Reshaping a nanobody against an IPExxxVDY family protein

Our target was an IPExxxVDY family protein from Flavobacteriales, with this sequence: MVTHTLNLDSSTLDQDVLCVTTVLPSYLFVFELNRLLGLSLVRSKEDLRFENTVDSFAVYEYDCEVMQQSWRVVENHVISTAPSAQVGMFDQTEQRRFLFPSLSQTDLLVSVNGVTNSLVKRIQSIRRVMSCSLLPKNYGKIKEKLTF

The binder was a nanobody of 126 residues, and it began as: EVQLQASGGGLVQAGGSLRLSCAASGRTDGINIMAWFRQAPGKEREFVTAIGLYVSGASYTDSVKGRFTISRDNAKNTVYLEMNSLKPEDTAVYYCATDRYPRRRNVRELSAYAYWGQGTQVTVSS

Predicted starting complex, target first:
């Protein structure tokens, strides 16, 4: 089994992370981001998984060597079925699983170096994006896990 | 739709400095990147520098690193090129360029830009 794990030694530790809340599926959000900002984000061949889980989270990536920019868009949640638990008949087959449960309001994470207020405002202006904000500094562990 | 006006060129002795400006007008919302190219007599137009408008950062061709600095003033829709320690090899017409939708990931290629200014002459005498 090939898994895509977060890179522990990435020089992208200077990345900023934006937390995005949106009803858009990740692929449509990425399409809008590419169109509006001139990026070429594409779905990574390997999803993110943490050890000991079957859940996997889509990753989109674009590296611009000329501008020394590294972009990642990552799903923060998926719908998953409950593993073989014996519970009531309703709501037991599907549940929301989070890549980062402490960010339960976040649907997508955007990692890029050198975020400006103009970028935040531009993402906020996308139709059906409800919020876009910079990840608070006290979530440094999350930033480390998104550097790859 | 987008119009670019480059200015600030002139004649300067080697070792001198110049500041170029590129002002964008017209329908400027959504511009993502602005760049400077230059063309010396008898040569192809070549990449000098570019600056992103949504993400911090600039790219420079190797021959100008440490001597040239690109900056922007988004309120004025203007980018600046500070050129220091000028050499005779820097003599060229300098063109600014931009796009809303960069056509390719390589911002150093001419084909990445749909809108071009008329250029401003820089002449560095020895």
């Amino acid at each position: 089994m090939v898994t895509h794990t977060l890179n522990l030694d990435s020089s992208t530790l200077d990345q900023d992370v934006l937390c995005v809340t949106t009803v858009l599926p990740s692929y449509l959000f990425v399409f809008e981001l590419n169109r509006l900002l001139g990026l070429s984000l594409v779905r990574s061949k390997e999803d993110l998984r943490f050890e000991n889980t079957v859940d996997s989270f889509a990753v989109y990536e674009y590296d611009c060597e000329v501008m020394q920019q590294s972009w990642r868009v990552v799903e923060n949640h998926v719908i998953s079925t409950a593993p073989s638990a014996q519970v009531g008949m309703f709501d037991q087959t599907e549940q929301r699983r989070f890549l980062f449960p402490s960010l339960s309001q976040t649907d997508l994470l955007v990692s890029v170096n050198g975020v400006t207020n103009s970028l935040v405002k531009r993402i906020q202006s996308i139709r059906r994006v409800m919020s876009c904000s910079l990840l608070p500094k006290n979530y440094g562990k999350i930033k480390e896990k998104l550097t790859f | 739709e987008v119009q670019l006006q480059a200015s600030g060129g002139g004649l300067v002795q080697a070792g001198g400095s110049l500041r170029l400006s590129c002002a964008a007008s017209g329908r400027t919302d959504g511009i993502n990147i602005m760049a400077w190219f230059r063309q010396a007599p008898g040569k192809e137009r070549e990449f000098v520098t570019a600056i992103g408008l949504y993400v911090s950062g600039a790219s420079y061709t190797d021959s100008v690193k440490g001597r040239f600095t690109i900056s922007r003033d988004n309120a004025k829709n203007t980018v600046y090129l500070e050129m220091n320690s000028l050499k005779p090899e820097d003599t060229a017409v300098y063109y600014c360029a931009t796009d809303r939708y960069p056509r390719r990931r390589n911002v150093r290629e001419l084909s990445a830009y749909a809108y071009w200014g008329q250029g401003t002459q820089v002449t560095v005498s020895s």

The site combined a hydrophobic helical pair, target V66 and M67, with strand residues Q69, W71 and V112, a loop around G114 and T116, and helical residues L37, S118, L119 and R122. The nanobody met it mainly through CDR2, supported by CDR1 and CDR3. Numbering runs sequentially along each chain and follows no antibody scheme.

A script chose the replacements, making each step on the best design so far, the baseline. All structures and effects came from computation, and none from experiment.

The first step combined I51L, A58S and Y101Q, and the binder showed essentially no change in predicted affinity. Positions 51 and 58 in CDR2 only grazed the target around M67, before and after, while 101 in CDR3 had no lasting contact. The starting design remained the baseline.

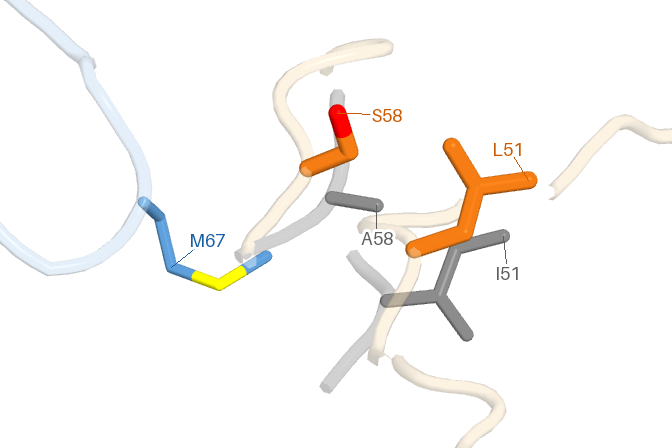
A58S and I51L beside target M67, with old side chains in gray, new ones in orange and target residues in blue. These views use one predicted model apiece and draw its polar contacts as dashes; the text goes by what most predictions agree on, which may be fewer bonds.

After A58T alone, the modelled interface was plausibly as stable as before. A light touch on target M67 became a hydrogen bond between the two backbones, but that brought no clear benefit, and alanine stayed.

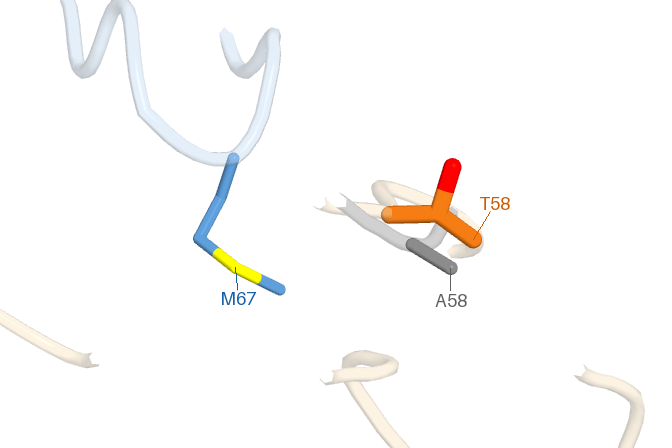
A58T beside target M67.

Next came S56Y, S59M and V107Y, and recognition was predicted to deteriorate. Binder S56 and S59 had hydrogen-bonded to the target backbone at G114 and V66, while V107 lay against target V66 and M67. Three larger side chains may have crowded these close approaches, but the variant could not be placed reliably, and no single replacement can be blamed.

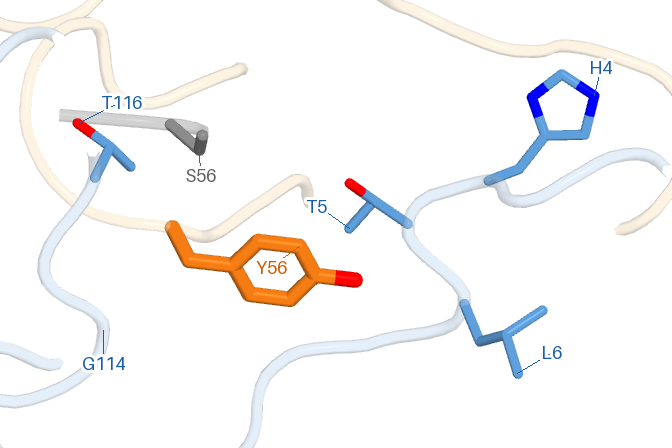
S56Y near target G114, T116 and the stretch from H4 to L6.

With V55L, the modelled association seemed to deteriorate. This CDR2 valine had nestled among target Q69, W71 and V112, and the leucine variant had no dependable pose. Both side chains are hydrophobic, so the likely issue was shape: leucine reaches farther and branches one carbon later.

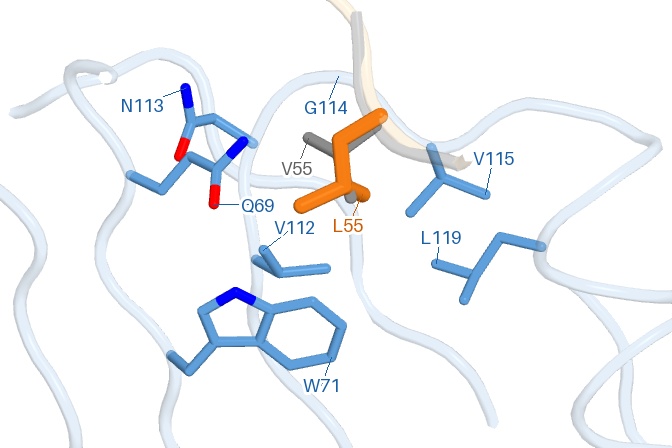
V55L among target Q69, W71 and V112.

For P102V in CDR3, predicted binding persisted about unchanged. Proline had rested on target G38, whereas valine only brushed L37 and G38, suggesting that this contact contributed little. Proline was retained.

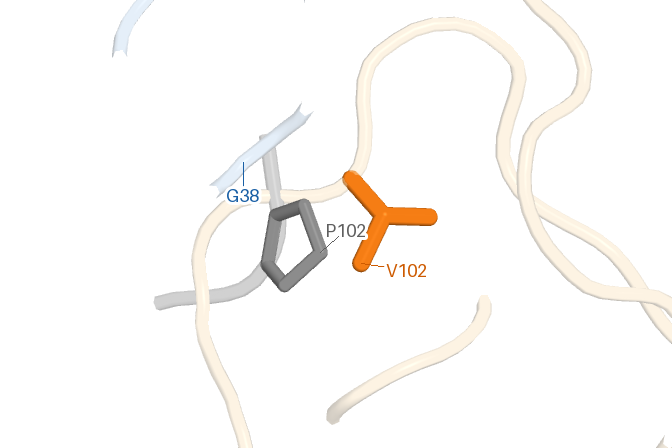
P102V beside target G38.

The binder bearing Y54F, S59D and V107A underperformed the baseline in the prediction. Binder Y54 had lain against target L37, S118, L119 and R122, and the other two against V66 and M67. The replacements removed a hydroxyl, brought a charge toward a hydrophobic patch and shortened a packing side chain. Without a trustworthy pose, any of them remained a possible cause.

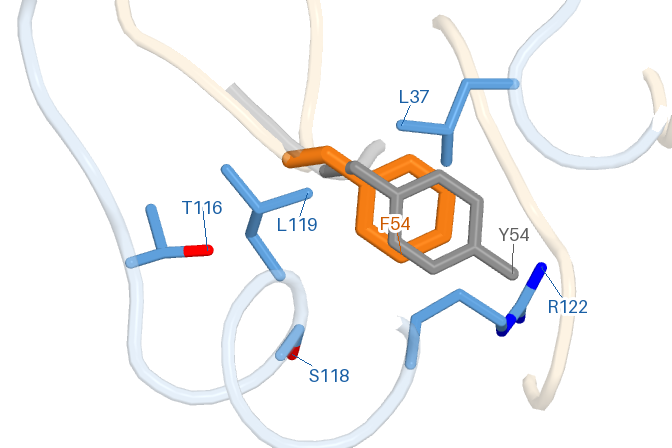
Y54F among target L37, T116, S118, L119 and R122.

Compared with the baseline, the binder carrying S59F showed a loss of predicted affinity. Phenylalanine cannot make serine's side-chain hydrogen bond to the backbone of target V66, and its ring needs far more room. Either could have mattered, though the new contacts could not be established.

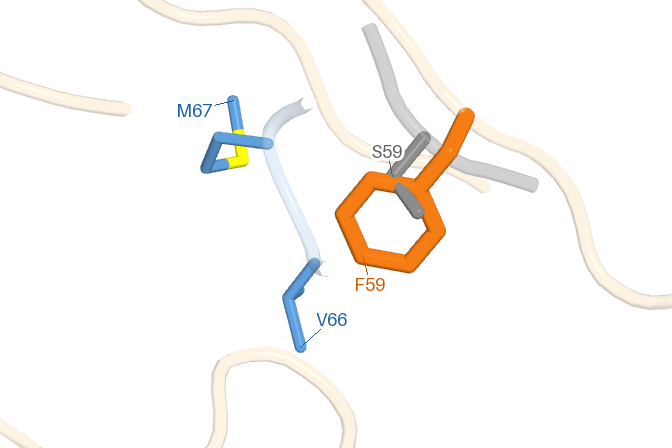
S59F beside target V66 and M67.

After R100N, the modelled interface was plausibly more stable. Neither arginine nor asparagine held a steady contact with the target from this CDR3 position, so the contacts did not explain the gain. R100N entered the baseline.

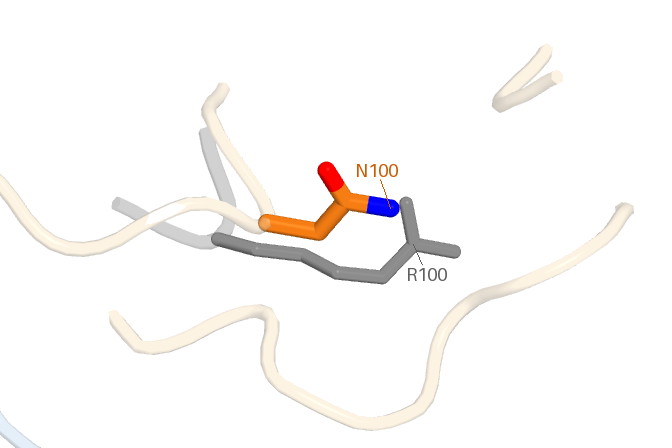
R100N, with the old binder laid onto the new pose and no target residue near enough to draw.

When G52S was made, recognition was predicted to improve. Glycine had scarcely reached target M67, whereas serine hydrogen-bonded to target Q69. Nearby, binder S56 gained backbone hydrogen bonds to target Q69 and N113, and its packing shifted from G114 to N113. A small polar side chain may thus have helped seat CDR2 against the strands. G52S was carried forward.

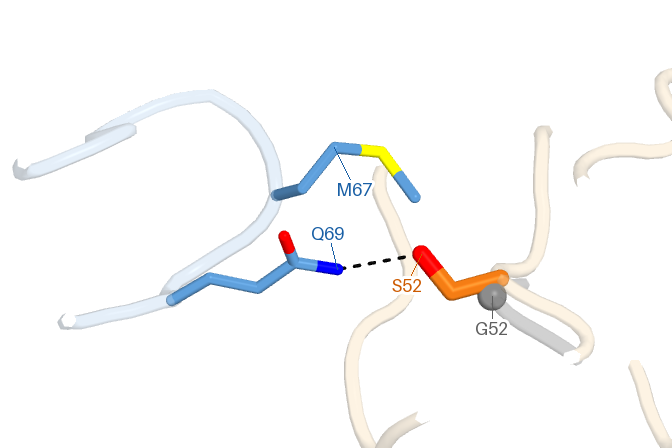
G52S near target M67 and Q69.

With P102G, the computed association seemed to hold. Proline, by now resting on target L36 and L37, gave way to a backbone hydrogen bond with target R35. Binder D29 gained a hydrogen bond to target R122, and binder N32 and Y101 engaged target L36, but binder I33 lost its packing on M67. These changes may have offset one another, and the baseline stood.

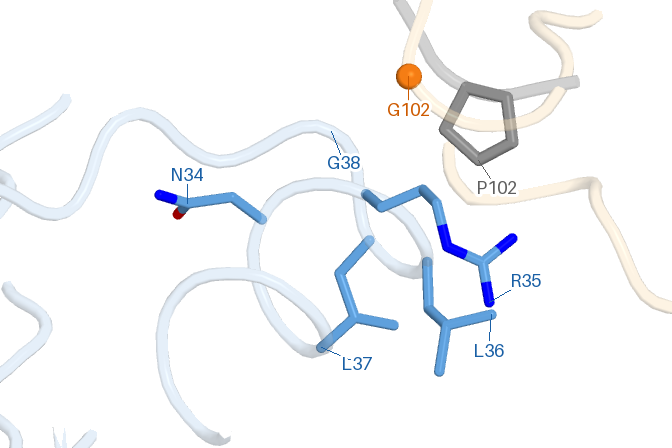
P102G along target residues N34 to G38.

For Y54I, P102G and V107P together, predicted binding improved. Isoleucine 54 kept target L37, L119 and the backbone hydrogen bonds to T116, while trading S118 and R122 for W71, a more hydrophobic partner. Proline 107 covered target V66 and M67, where valine had by then packed only on M67.

Elsewhere, the backbones of binder D29 and I31 bonded to target R122, and binder N32 to the backbone of L36, although the bond from binder S52 to Q69 disappeared. Removing the tyrosine perhaps freed R122 for CDR1. Since P102G alone had been neutral and the others were not tried singly, the credit belonged to the combination, and all three were kept.

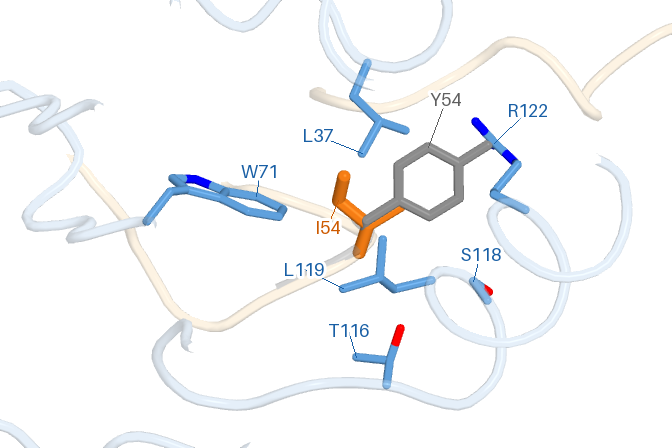
Y54I among target L37, W71, T116, S118, L119 and R122.

The binder bearing L53I, V55F and G102S was predicted to underperform the baseline by a wide margin. It had no reliable pose. Positions 53 and 102 had only skimmed the target, so suspicion fell on the ring replacing V55 among target Q69, W71 and V112. That reading agreed with V55L, though this step did not isolate it.

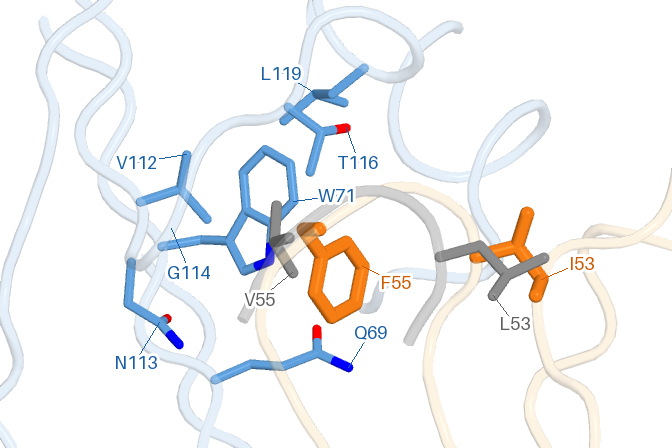
V55F and L53I near target Q69, W71, V112 and T116.

Against the baseline, the binder carrying P107W showed a large loss of predicted affinity. Tryptophan retained target M67 but lost V66, and binder Y101 came off target L36. The bulky indole probably could not sit as proline had, and may have displaced other parts of CDR3.

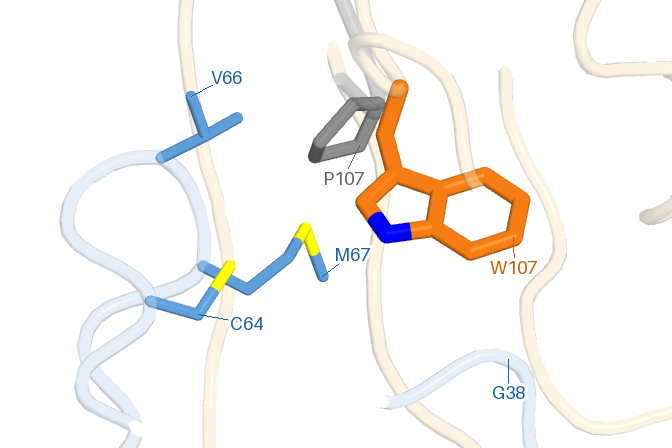
P107W near target G38, C64, V66 and M67.

After L53I, S59K and P107I, the modelled interface was plausibly far less stable. Position 53 stayed peripheral, and isoleucine 107 still covered target V66 and M67, but lysine 59 lacked serine's hydrogen bond to V66. Binder A50, S56 and R108 also lost their packing on target M67, N113 and V66, respectively. The pattern fitted a need for serine at 59, without proving it.

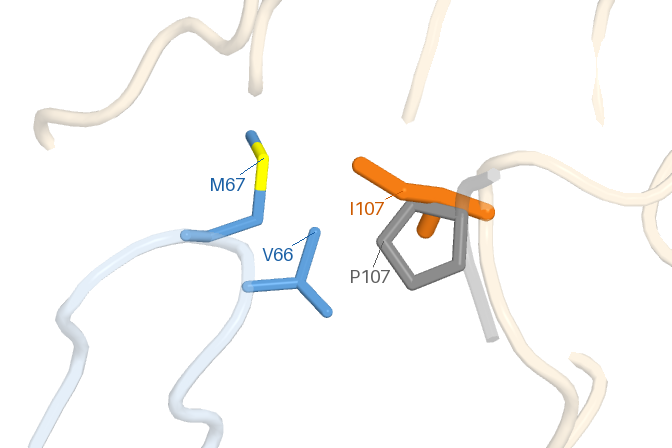
P107I beside target V66 and M67.

When G30S was made in CDR1, recognition was expected to continue about unaltered. Both residues only grazed target R122. Binder G102 gained a backbone hydrogen bond with target G38 to no evident advantage, and G30 stayed.

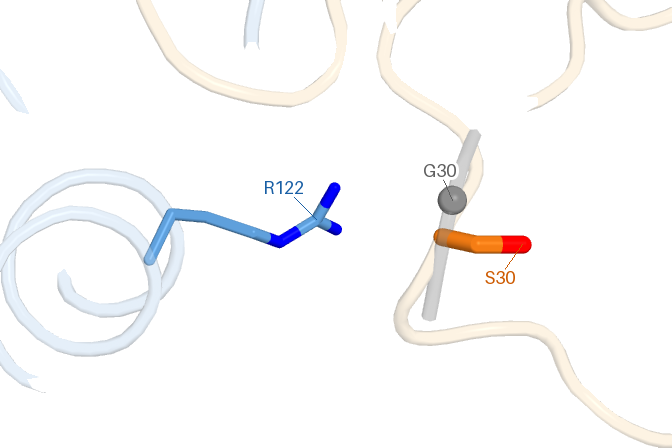
G30S beside target R122.

With A58T, now on the newer baseline, the predicted association again seemed to hold. Threonine, like alanine, merely brushed target V66 and M67, and it was not adopted.

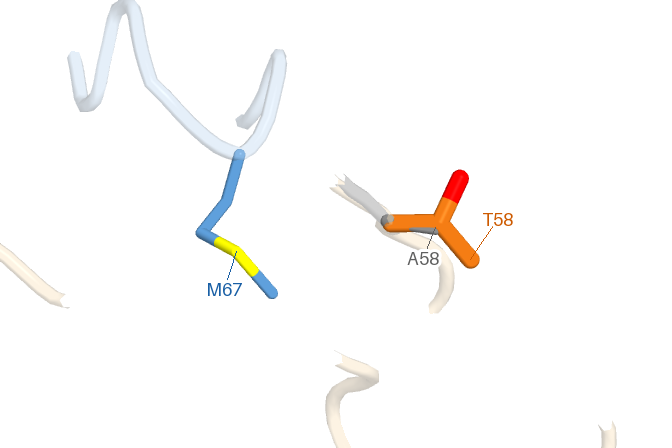
A58T next to target M67.

The best design therefore carried G52S, Y54I, R100N, P102G and V107P. It was predicted to bind far better than the start, with a confidently modelled interface, and its sequence was: EVQLQASGGGLVQAGGSLRLSCAASGRTDGINIMAWFRQAPGKEREFVTAISLIVSGASYTDSVKGRFTISRDNAKNTVYLEMNSLKPEDTAVYYCATDNYGRRRNPRELSAYAYWGQGTQVTVSS

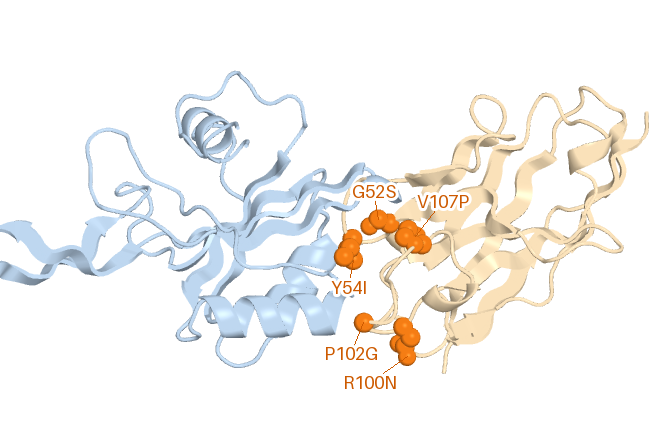
The whole final complex, with the target in pale blue, the binder in pale orange and side chains that differ from the start as orange spheres.

So what did this target want? The predictions favored a closely fitted CDR2: isoleucine at 54 against target L37, W71 and L119, compact valine at 55 against Q69, W71 and V112, and serines at 56 and 59 hydrogen-bonding to the target backbone. They preferred serine to glycine at 52, although its bond to Q69 did not last, and asparagine to arginine at 100, for reasons unseen. Around that core, CDR1 hydrogen-bonded to target R122 and L36, and proline 107 covered V66 and M67, though the gain from I54, G102 and P107 was seen only as a group.

The replacements tried at 30, 51, 58 and 101 made little difference, and an extra hydrogen bond was no guarantee of progress. What the predictions disfavored was extra bulk at 55, a large aromatic at 107, and every variant that gave up serine at 56 or 59.